Target, large ribosomal subunit protein eL27: MGKFMKPGKVVLVLAGRYSGRKAVIVKNIDDGTSDRPYSHALVAGIDRYPRKVTAAMGKKKIAKRSKIKSFVKVYNYNHLMPTRYSVDIPLDKTVVNKDVFRDPALKRKARREAKVKFEEKYKTGKNKWFFQKLRF

Starting antibody Fv: VH: QVQLQQSGSEMARPGASVKLPCKASGDIYTVYLIHWVKQRHGHGPEWIGNILSLDGVTNYAEKFKNKVTLTVDRSSRTVYMHLSRLTSEDSAVYYCTRQEFRSGLYYWGQGTSLTVSS VL: DILMTQTPLSLPVSLGDQASISCRSSQNLVDDDGETFLEWYLQRPGQSPKLLIYKASNRFSGVPDRFSGSGSGTDFTLKISRVEAEDLGIYYCFQSFLRPYTFGGGTKLEIK

Here is the predicted structure of the unmutated complex.
Amino acid sequence: MGKFMKPGKVVLVLAGRYSGRKAVIVKNIDDGTSDRPYSHALVAGIDRYPRKVTAAMGKKKIAKRSKIKSFVKVYNYNHLMPTRYSVDIPLDKTVVNKDVFRDPALKRKARREAKVKFEEKYKTGKNKWFFQKLRF
Amino acid sequence: QVQLQQSGSEMARPGASVKLPCKASGDIYTVYLIHWVKQRHGHGPEWIGNILSLDGVTNYAEKFKNKVTLTVDRSSRTVYMHLSRLTSEDSAVYYCTRQEFRSGLYYWGQGTSLTVSS
Amino acid sequence: DILMTQTPLSLPVSLGDQASISCRSSQNLVDDDGETFLEWYLQRPGQSPKLLIYKASNRFSGVPDRFSGSGSGTDFTLKISRVEAEDLGIYYCFQSFLRPYTFGGGTKLEIK
Repeated sequence: MGKFMKPGKVVLVLAGRYSGRKAVIVKNIDDGTSDRPYSHALVAGIDRYPRKVTAAMGKKKIAKRSKIKSFVKVYNYNHLMPTRYSVDIPLDKTVVNKDVFRDPALKRKARREAKVKFEEKYKTGKNKWFFQKLRF
Repeated sequence: QVQLQQSGSEMARPGASVKLPCKASGDIYTVYLIHWVKQRHGHGPEWIGNILSLDGVTNYAEKFKNKVTLTVDRSSRTVYMHLSRLTSEDSAVYYCTRQEFRSGLYYWGQGTSLTVSS
Repeated sequence: DILMTQTPLSLPVSLGDQASISCRSSQNLVDDDGETFLEWYLQRPGQSPKLLIYKASNRFSGVPDRFSGSGSGTDFTLKISRVEAEDLGIYYCFQSFLRPYTFGGGTKLEIK
């Protein structure tokens, strides 16, 4: 399990508010911590997926449809399922880390960082599977 | 409506292997997570493990990891539980169930009754 | 492994009675967001389990409102306000907080 839970790995969230959503591992903690004595990981994920865009659309419509709502959260490994996919999305680890959960303002900044980076990656056309909503 | 189709009964000899199917029908799924549960007569259920249809990634309870292998055939929408080195302790009803991500284990197969005897 | 202990093992009732079933976990089932990974299932004779309650207190779609779940942390209760014949069977609590996921030993609801 720990070998599959490395930074950049795409995971499926199995439980909680964001169940069924895809997320990327930001930091894996295979051996746990004193306050969480089980394997867990910080993830950044997609809460609301972007809409499809075409070359025929104007710039204004493309920008509106490319918006993403993101989340950041810590999950125990039991509530994550690794996928075969990985993404290279360079999240600033000084902004997106476990310490953000002690302060709502830091959490909002972390979500914003994830949103901006996800939207930039989406606009490149790469990693299409990550940005597609799954049907369950 | 989602249905999980299991075989009704299976017979096997000690030391043999068996492959129990769980076929999803009804609504079309793109990705599904199937759990397996063992229930011996007169006992409570035991969670065995699960498998994700997307790429066949599995999790097993430790007591079952050397007994059970889960596989998926996406083209037929069928998950298989392979049981090896059968003993009388493996005689049980085996359920497959699909996880409903918002709530839990809603969709259940009817169960396969496995009898291991000489 | 998280041990799930149910009481009573058998609960004889008359139809129309209120029933109350207890479940205790050996570890806290609540995550940092306050979500509780506790479910209740009913298994009628000869049938597979049926989901009744998830997240300790939420009735699954189609479950009658006479079923209610409560509790948090390690102590949980399922109540049935007016037992009907279709409610007879074995009730199991179930945790999905840590693998291996585990069921309680069961509580048989039966007619006196």

The site lay mostly on target loops and strands. The heavy chain (HC) covered a nonpolar patch around Leu12, Leu14 and Met81 and reached Trp129 and the terminal Phe136. The light chain (LC) faced Tyr38, Asn76, Asn78 and His79, along with the basic Arg36 and Lys73. Binder residues carry an HC or LC label, target residues carry none, and numbering is sequential along each chain. All structures and shifts in binding described here were computed, not measured.

The first design was HC Ile28Pro/Phe101Leu. HC Ile28 had only grazed Arg135, while HC Phe101, in CDR-H3, had rested against Leu14, Ser19 and Phe136. The pair improved predicted binding, and this design became the template, the best so far and the base for further changes. The proline made no lasting contact, and the leucine kept the same neighbors without the earlier backbone hydrogen bond to Ser19. Proline may have stiffened CDR-H1, but neither change could be credited alone.

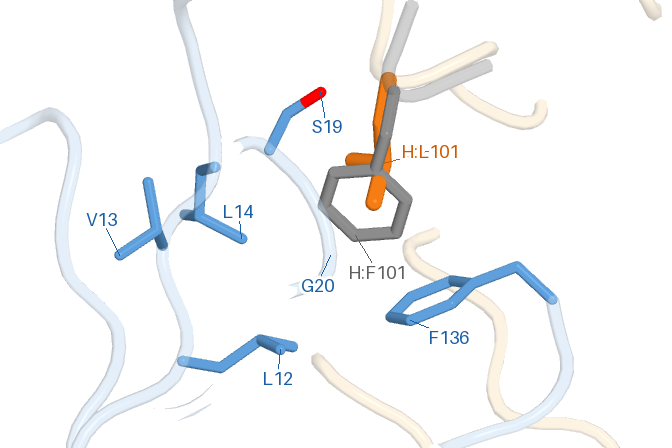
HC Phe101Leu, with the old side chain in gray, the new one in orange, and target residues including Leu14, Ser19 and Phe136 in blue. Dashes in these pictures mark polar contacts in a single prediction; only those that persist from model to model count as bonds in the text.

HC Leu54Tyr replaced a CDR-H2 leucine that lay against Thr83 and Trp129. Relative to the template, predicted affinity was lowered, and the leucine stayed. The tyrosine kept Trp129 and reached Tyr85 and Leu134 but left Thr83, suggesting that the larger, more polar ring fitted less comfortably.

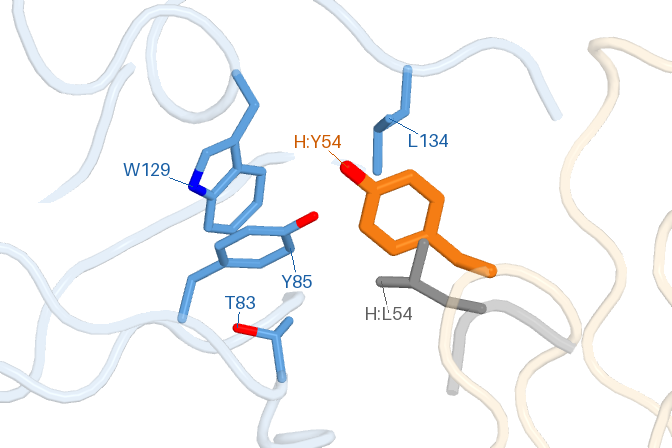
HC Leu54Tyr beside Thr83, Tyr85, Trp129 and Leu134.

LC Asp33Arg reversed the charge of a CDR-L1 residue that formed a salt bridge with Lys73. According to the structural model, binding decreased, and the change was dropped. The arginine put a positive charge next to Lys73, probably turning attraction into repulsion. HC Leu54 also lost touch with Thr83.

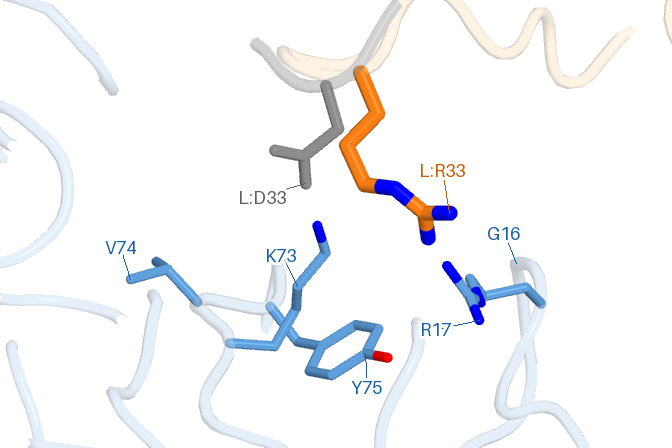
LC Asp33Arg near Arg17, Lys73 and Tyr75.

HC Leu101Tyr put a phenol where leucine met Leu14, Ser19 and Phe136. This design was predicted to be far less able to bind and was set aside. The tyrosine retained Ser19 and Phe136, with a backbone hydrogen bond to Ser19, but lost Leu14. Light-chain packing against Arg36 and Tyr38 also loosened. Since phenylalanine had reached Leu14, the hydroxyl was a likelier culprit than the ring.

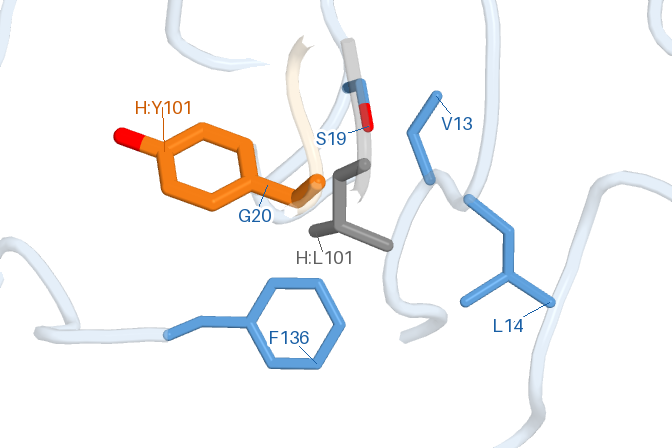
HC Leu101Tyr with Leu14, Ser19 and Phe136.

HC Arg98Lys exchanged basic residues at a CDR-H3 position that just brushed Phe136. The computed result was essentially no change in affinity, so the arginine remained. The lysine was equally peripheral, consistent with a position that contributed little direct contact.

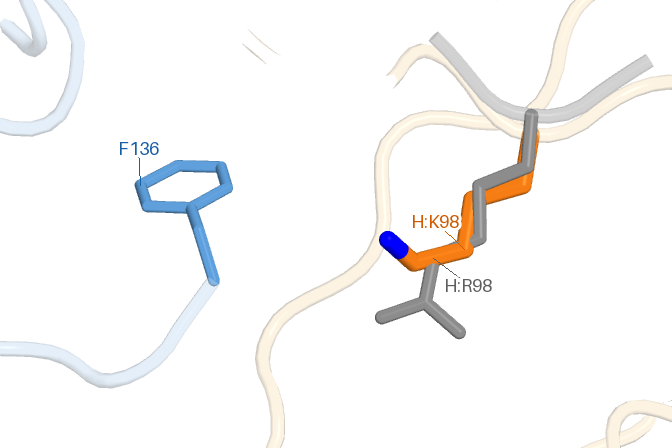
HC Arg98Lys near Phe136.

Next came LC Phe97Leu, in CDR-L3, where the ring leaned on Tyr38 and the backbone hydrogen-bonded to Asn76. It greatly worsened predicted binding and was not kept. The leucine had neither contact, its backbone bonding to His79 instead, and LC Leu98 also came away from Tyr38. The aromatic pairing probably held this loop in place.

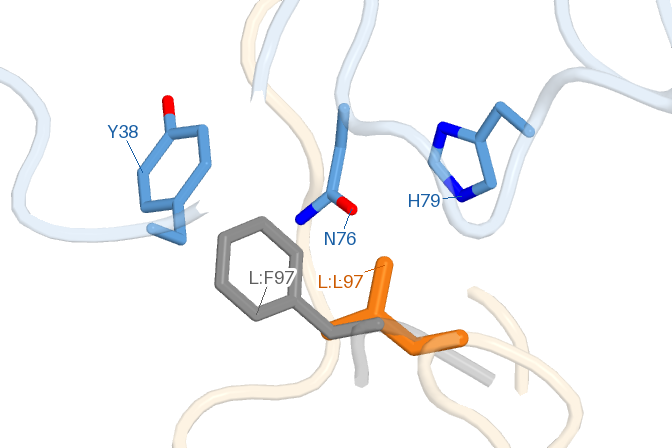
LC Phe97Leu with Tyr38, Asn76 and His79.

LC Arg99Phe removed an arginine that lay against Asn78 and hydrogen-bonded to both its side chain and its backbone. Relative to the template, predicted affinity rose sharply, and this design became the new template. The phenylalanine simply rested on Asn78, but LC Phe97 and LC Tyr101 gained hydrogen bonds to that residue, and HC Asp55 gained a salt bridge with Arg84. Replacing a flexible cation with a neutral ring may have let the Fv settle better on this basic target.

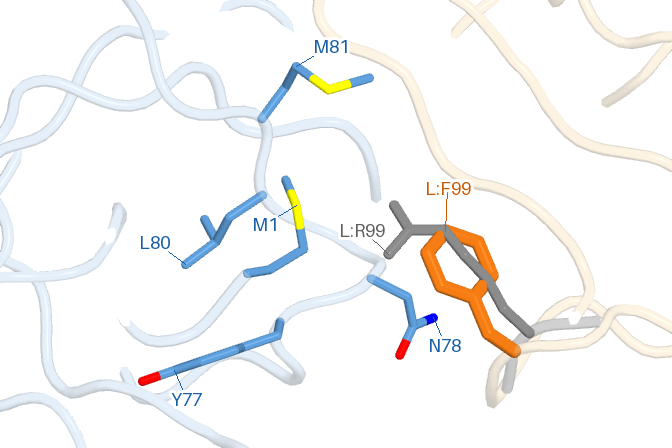
LC Arg99Phe among Met1, Tyr77, Asn78, Leu80 and Met81.

LC Phe99Tyr added a hydroxyl to the ring now covering Asn78. In the model, binding was about the same, and the template kept phenylalanine. The tyrosine covered Asn78 too, so its hydroxyl appeared to be tolerated without finding a useful role.

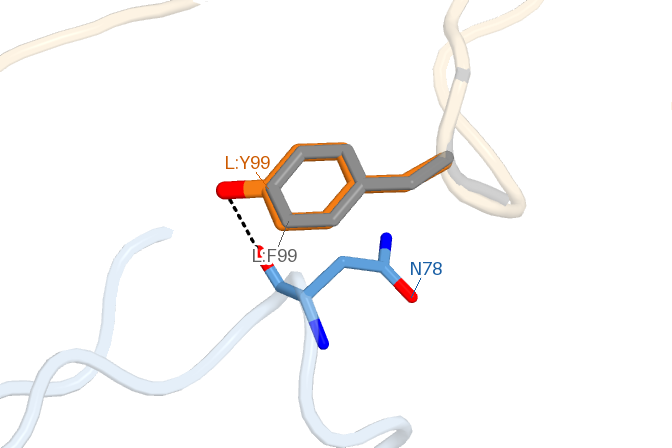
LC Phe99Tyr beside Asn78.

HC Asp55Tyr replaced the CDR-H2 aspartate that paired with the charge of Arg84 and hydrogen-bonded to its backbone. The design was expected to bind less well and was discarded. The tyrosine spread across Thr83, Arg84, Tyr85 and Trp129, but the broader contact apparently did not repay the lost polar bonds. HC Tyr29 also slipped off Arg135.

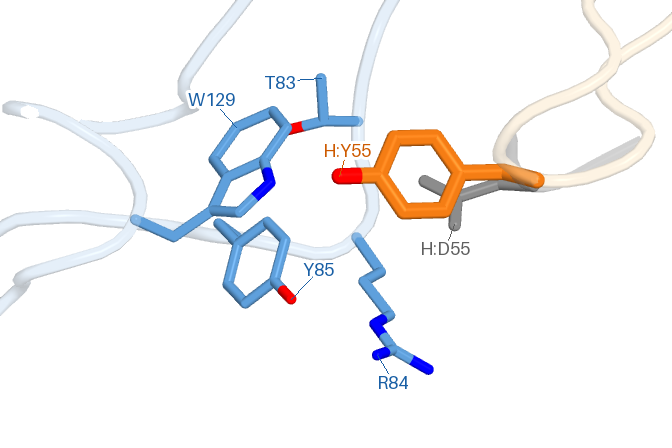
HC Asp55Tyr with Thr83, Arg84, Tyr85 and Trp129.

HC Tyr29Ser shortened a CDR-H1 side chain that lay over Arg135 and Phe136. The prediction was a gain in affinity, and the serine entered the template. It hydrogen-bonded to Arg135, while HC Thr30 moved against Arg135 and Phe136 and LC Leu98 picked up Asn76. The smaller residue probably let the loop approach the target's tail more closely.

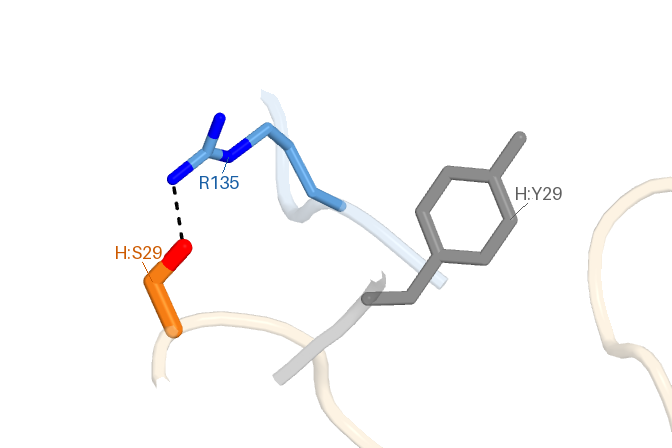
HC Tyr29Ser beside Arg135, with the old binder laid onto the new pose.

LC Ser96Asn altered a residue that bonded to His79 through its backbone. It left predicted binding roughly where it was, and the serine stayed. The asparagine preserved that bond, as might be expected of a main-chain interaction, although LC Asp33 lost its close packing with Lys73.

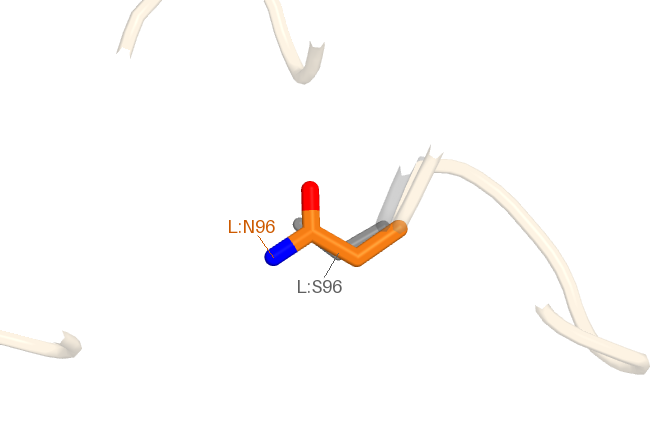
LC Ser96Asn, with no target residue near enough to be drawn.

HC Thr30Asp/LC Leu98Met changed both chains. The threonine had touched Arg135 and Phe136, and the leucine Tyr38 and Asn76. Relative to the template, predicted affinity fell steeply, and neither change was kept. The aspartate scarcely reached Arg135 despite its opposite charge, and the methionine held Tyr38 but not Asn76. Either loss could have been responsible, and new heavy-chain contacts with Leu134 and Ser19 did not compensate.

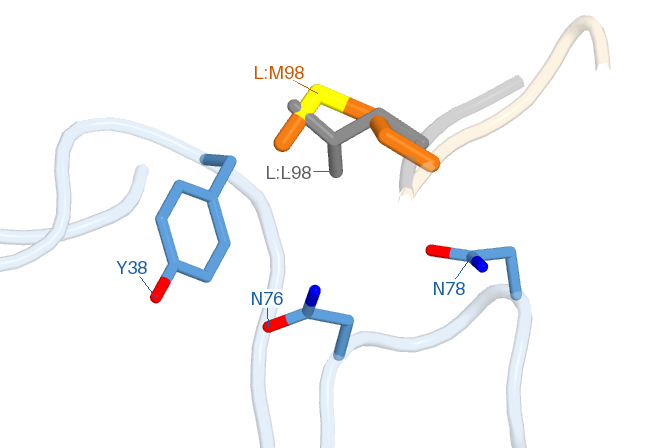
LC Leu98Met with Tyr38, Asn76 and Asn78.

HC Leu101Phe restored the original ring where leucine now touched Leu14 and Phe136 and made a backbone hydrogen bond to Ser19. According to the model, binding was largely unaffected, so the leucine stayed. The phenylalanine kept those contacts and added packing against Ser19 and Gly20. Both residues seemed to suit the patch, which hinted that HC Pro28 had mattered in the first design, though the background had since changed.

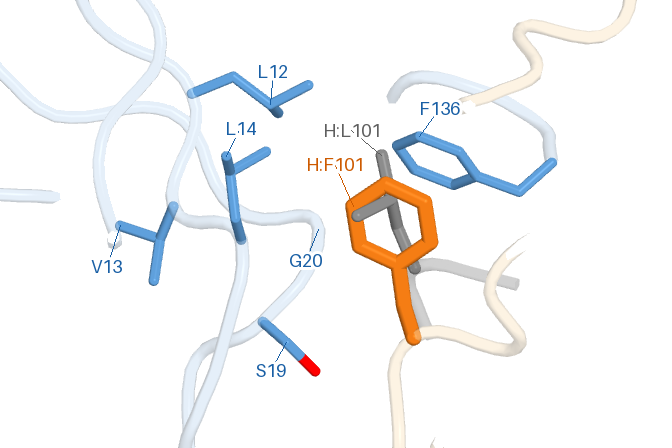
HC Leu101Phe with Leu14, Ser19, Gly20 and Phe136.

HC Thr30Tyr/LC Tyr101Lys replaced the threonine lying on Arg135 and Phe136 and a tyrosine that hydrogen-bonded to the backbone and side chain of Asn78. The design was predicted to be much less able to bind, and the template stood. HC Tyr30 only skimmed Trp129, and HC Val31 lost its main-chain bond with Arg135. LC Lys101 bonded only to the side chain of Asn78. Bulk in CDR-H1 and added positive charge were both plausible causes and could not be separated.

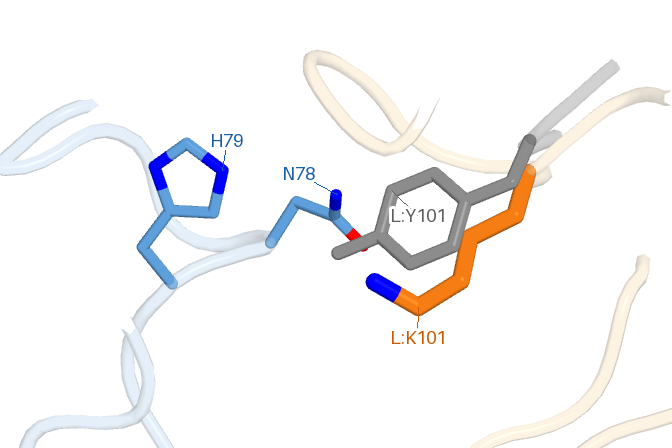
LC Tyr101Lys beside Asn78 and His79.

HC Ser29Gln/LC Asp32Trp replaced a serine hydrogen-bonded to Arg135 and an aspartate salt-bridged to Arg36. The calculation gave no appreciable change in affinity, and the pair was not adopted. The glutamine made only glancing contact with Arg135, while the tryptophan lay across Arg36, Tyr38, His40 and Val74 through Asn76. Its added surface may have offset the lost polar bonds, but the individual effects remained unknown.

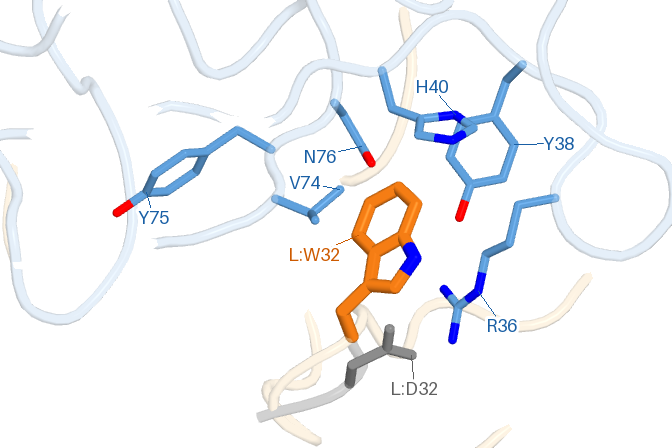
LC Asp32Trp with Arg36, Tyr38, His40, Val74, Tyr75 and Asn76.

LC Leu98Asp put a carboxylate where leucine sat against Tyr38 and Asn76. It severely worsened predicted binding and was dropped. The aspartate gave up both contacts for a hydrogen bond to Asn78, and HC Asp55 no longer nestled against Arg84. The new bond was probably too little to pay for the lost nonpolar contact and for stripping water from a charge.

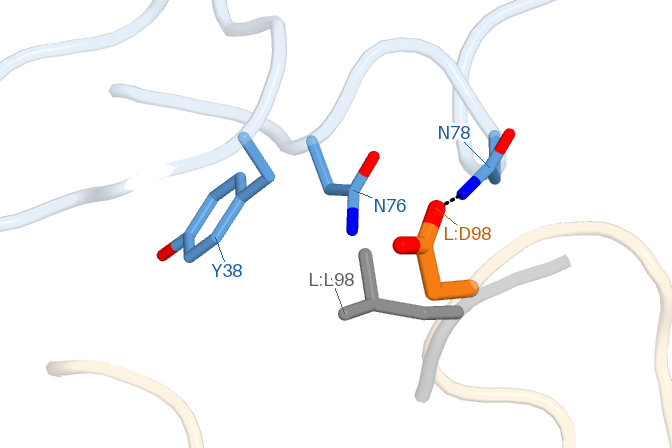
LC Leu98Asp near Tyr38, Asn76 and Asn78.

The best design overall carried HC Ile28Pro/Tyr29Ser/Phe101Leu and LC Arg99Phe. It was predicted to bind far better than the starting Fv, through a confidently modelled interface.

Final sequence: VH: QVQLQQSGSEMARPGASVKLPCKASGDPSTVYLIHWVKQRHGHGPEWIGNILSLDGVTNYAEKFKNKVTLTVDRSSRTVYMHLSRLTSEDSAVYYCTRQELRSGLYYWGQGTSLTVSS VL: DILMTQTPLSLPVSLGDQASISCRSSQNLVDDDGETFLEWYLQRPGQSPKLLIYKASNRFSGVPDRFSGSGSGTDFTLKISRVEAEDLGIYYCFQSFLFPYTFGGGTKLEIK

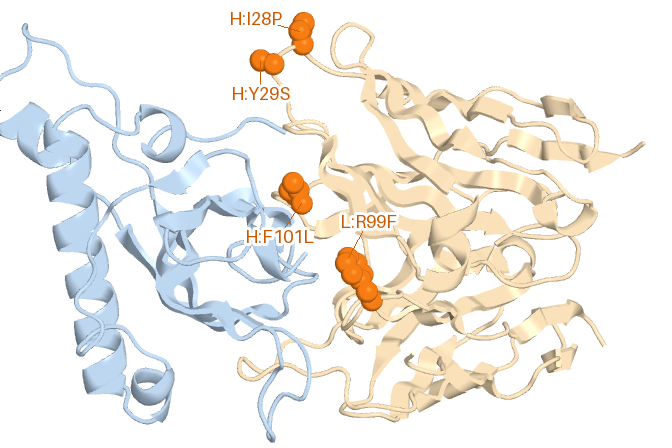
The final complex, with the target in pale blue, the binder in pale orange, and side chains that differ from the start as orange spheres.

Against this target, the predictions favored a nonpolar CDR-L3 over Tyr38, Asn76 and Asn78, with phenylalanine at LC 97, leucine at LC 98 and phenylalanine or tyrosine at LC 99, supported by hydrogen bonds from LC Tyr101. On the heavy chain they favored leucine or phenylalanine at HC 101 against Leu14 and Phe136, leucine at HC 54 against Trp129, and compact residues such as HC Ser29 and HC Thr30 along Arg135 and Phe136. Aspartates were preferred at LC 33 and HC 55, opposite Lys73 and Arg84. The choices to avoid, by these predictions, were arginine at LC 33 or 99, aspartate at LC 98, loss of the ring at LC 97, and tyrosine at HC 54, 55 or 101, even where it touched more of the target. Preferences at HC 28, HC 30, LC 32 and LC 101 were less certain, because those positions were changed only in pairs.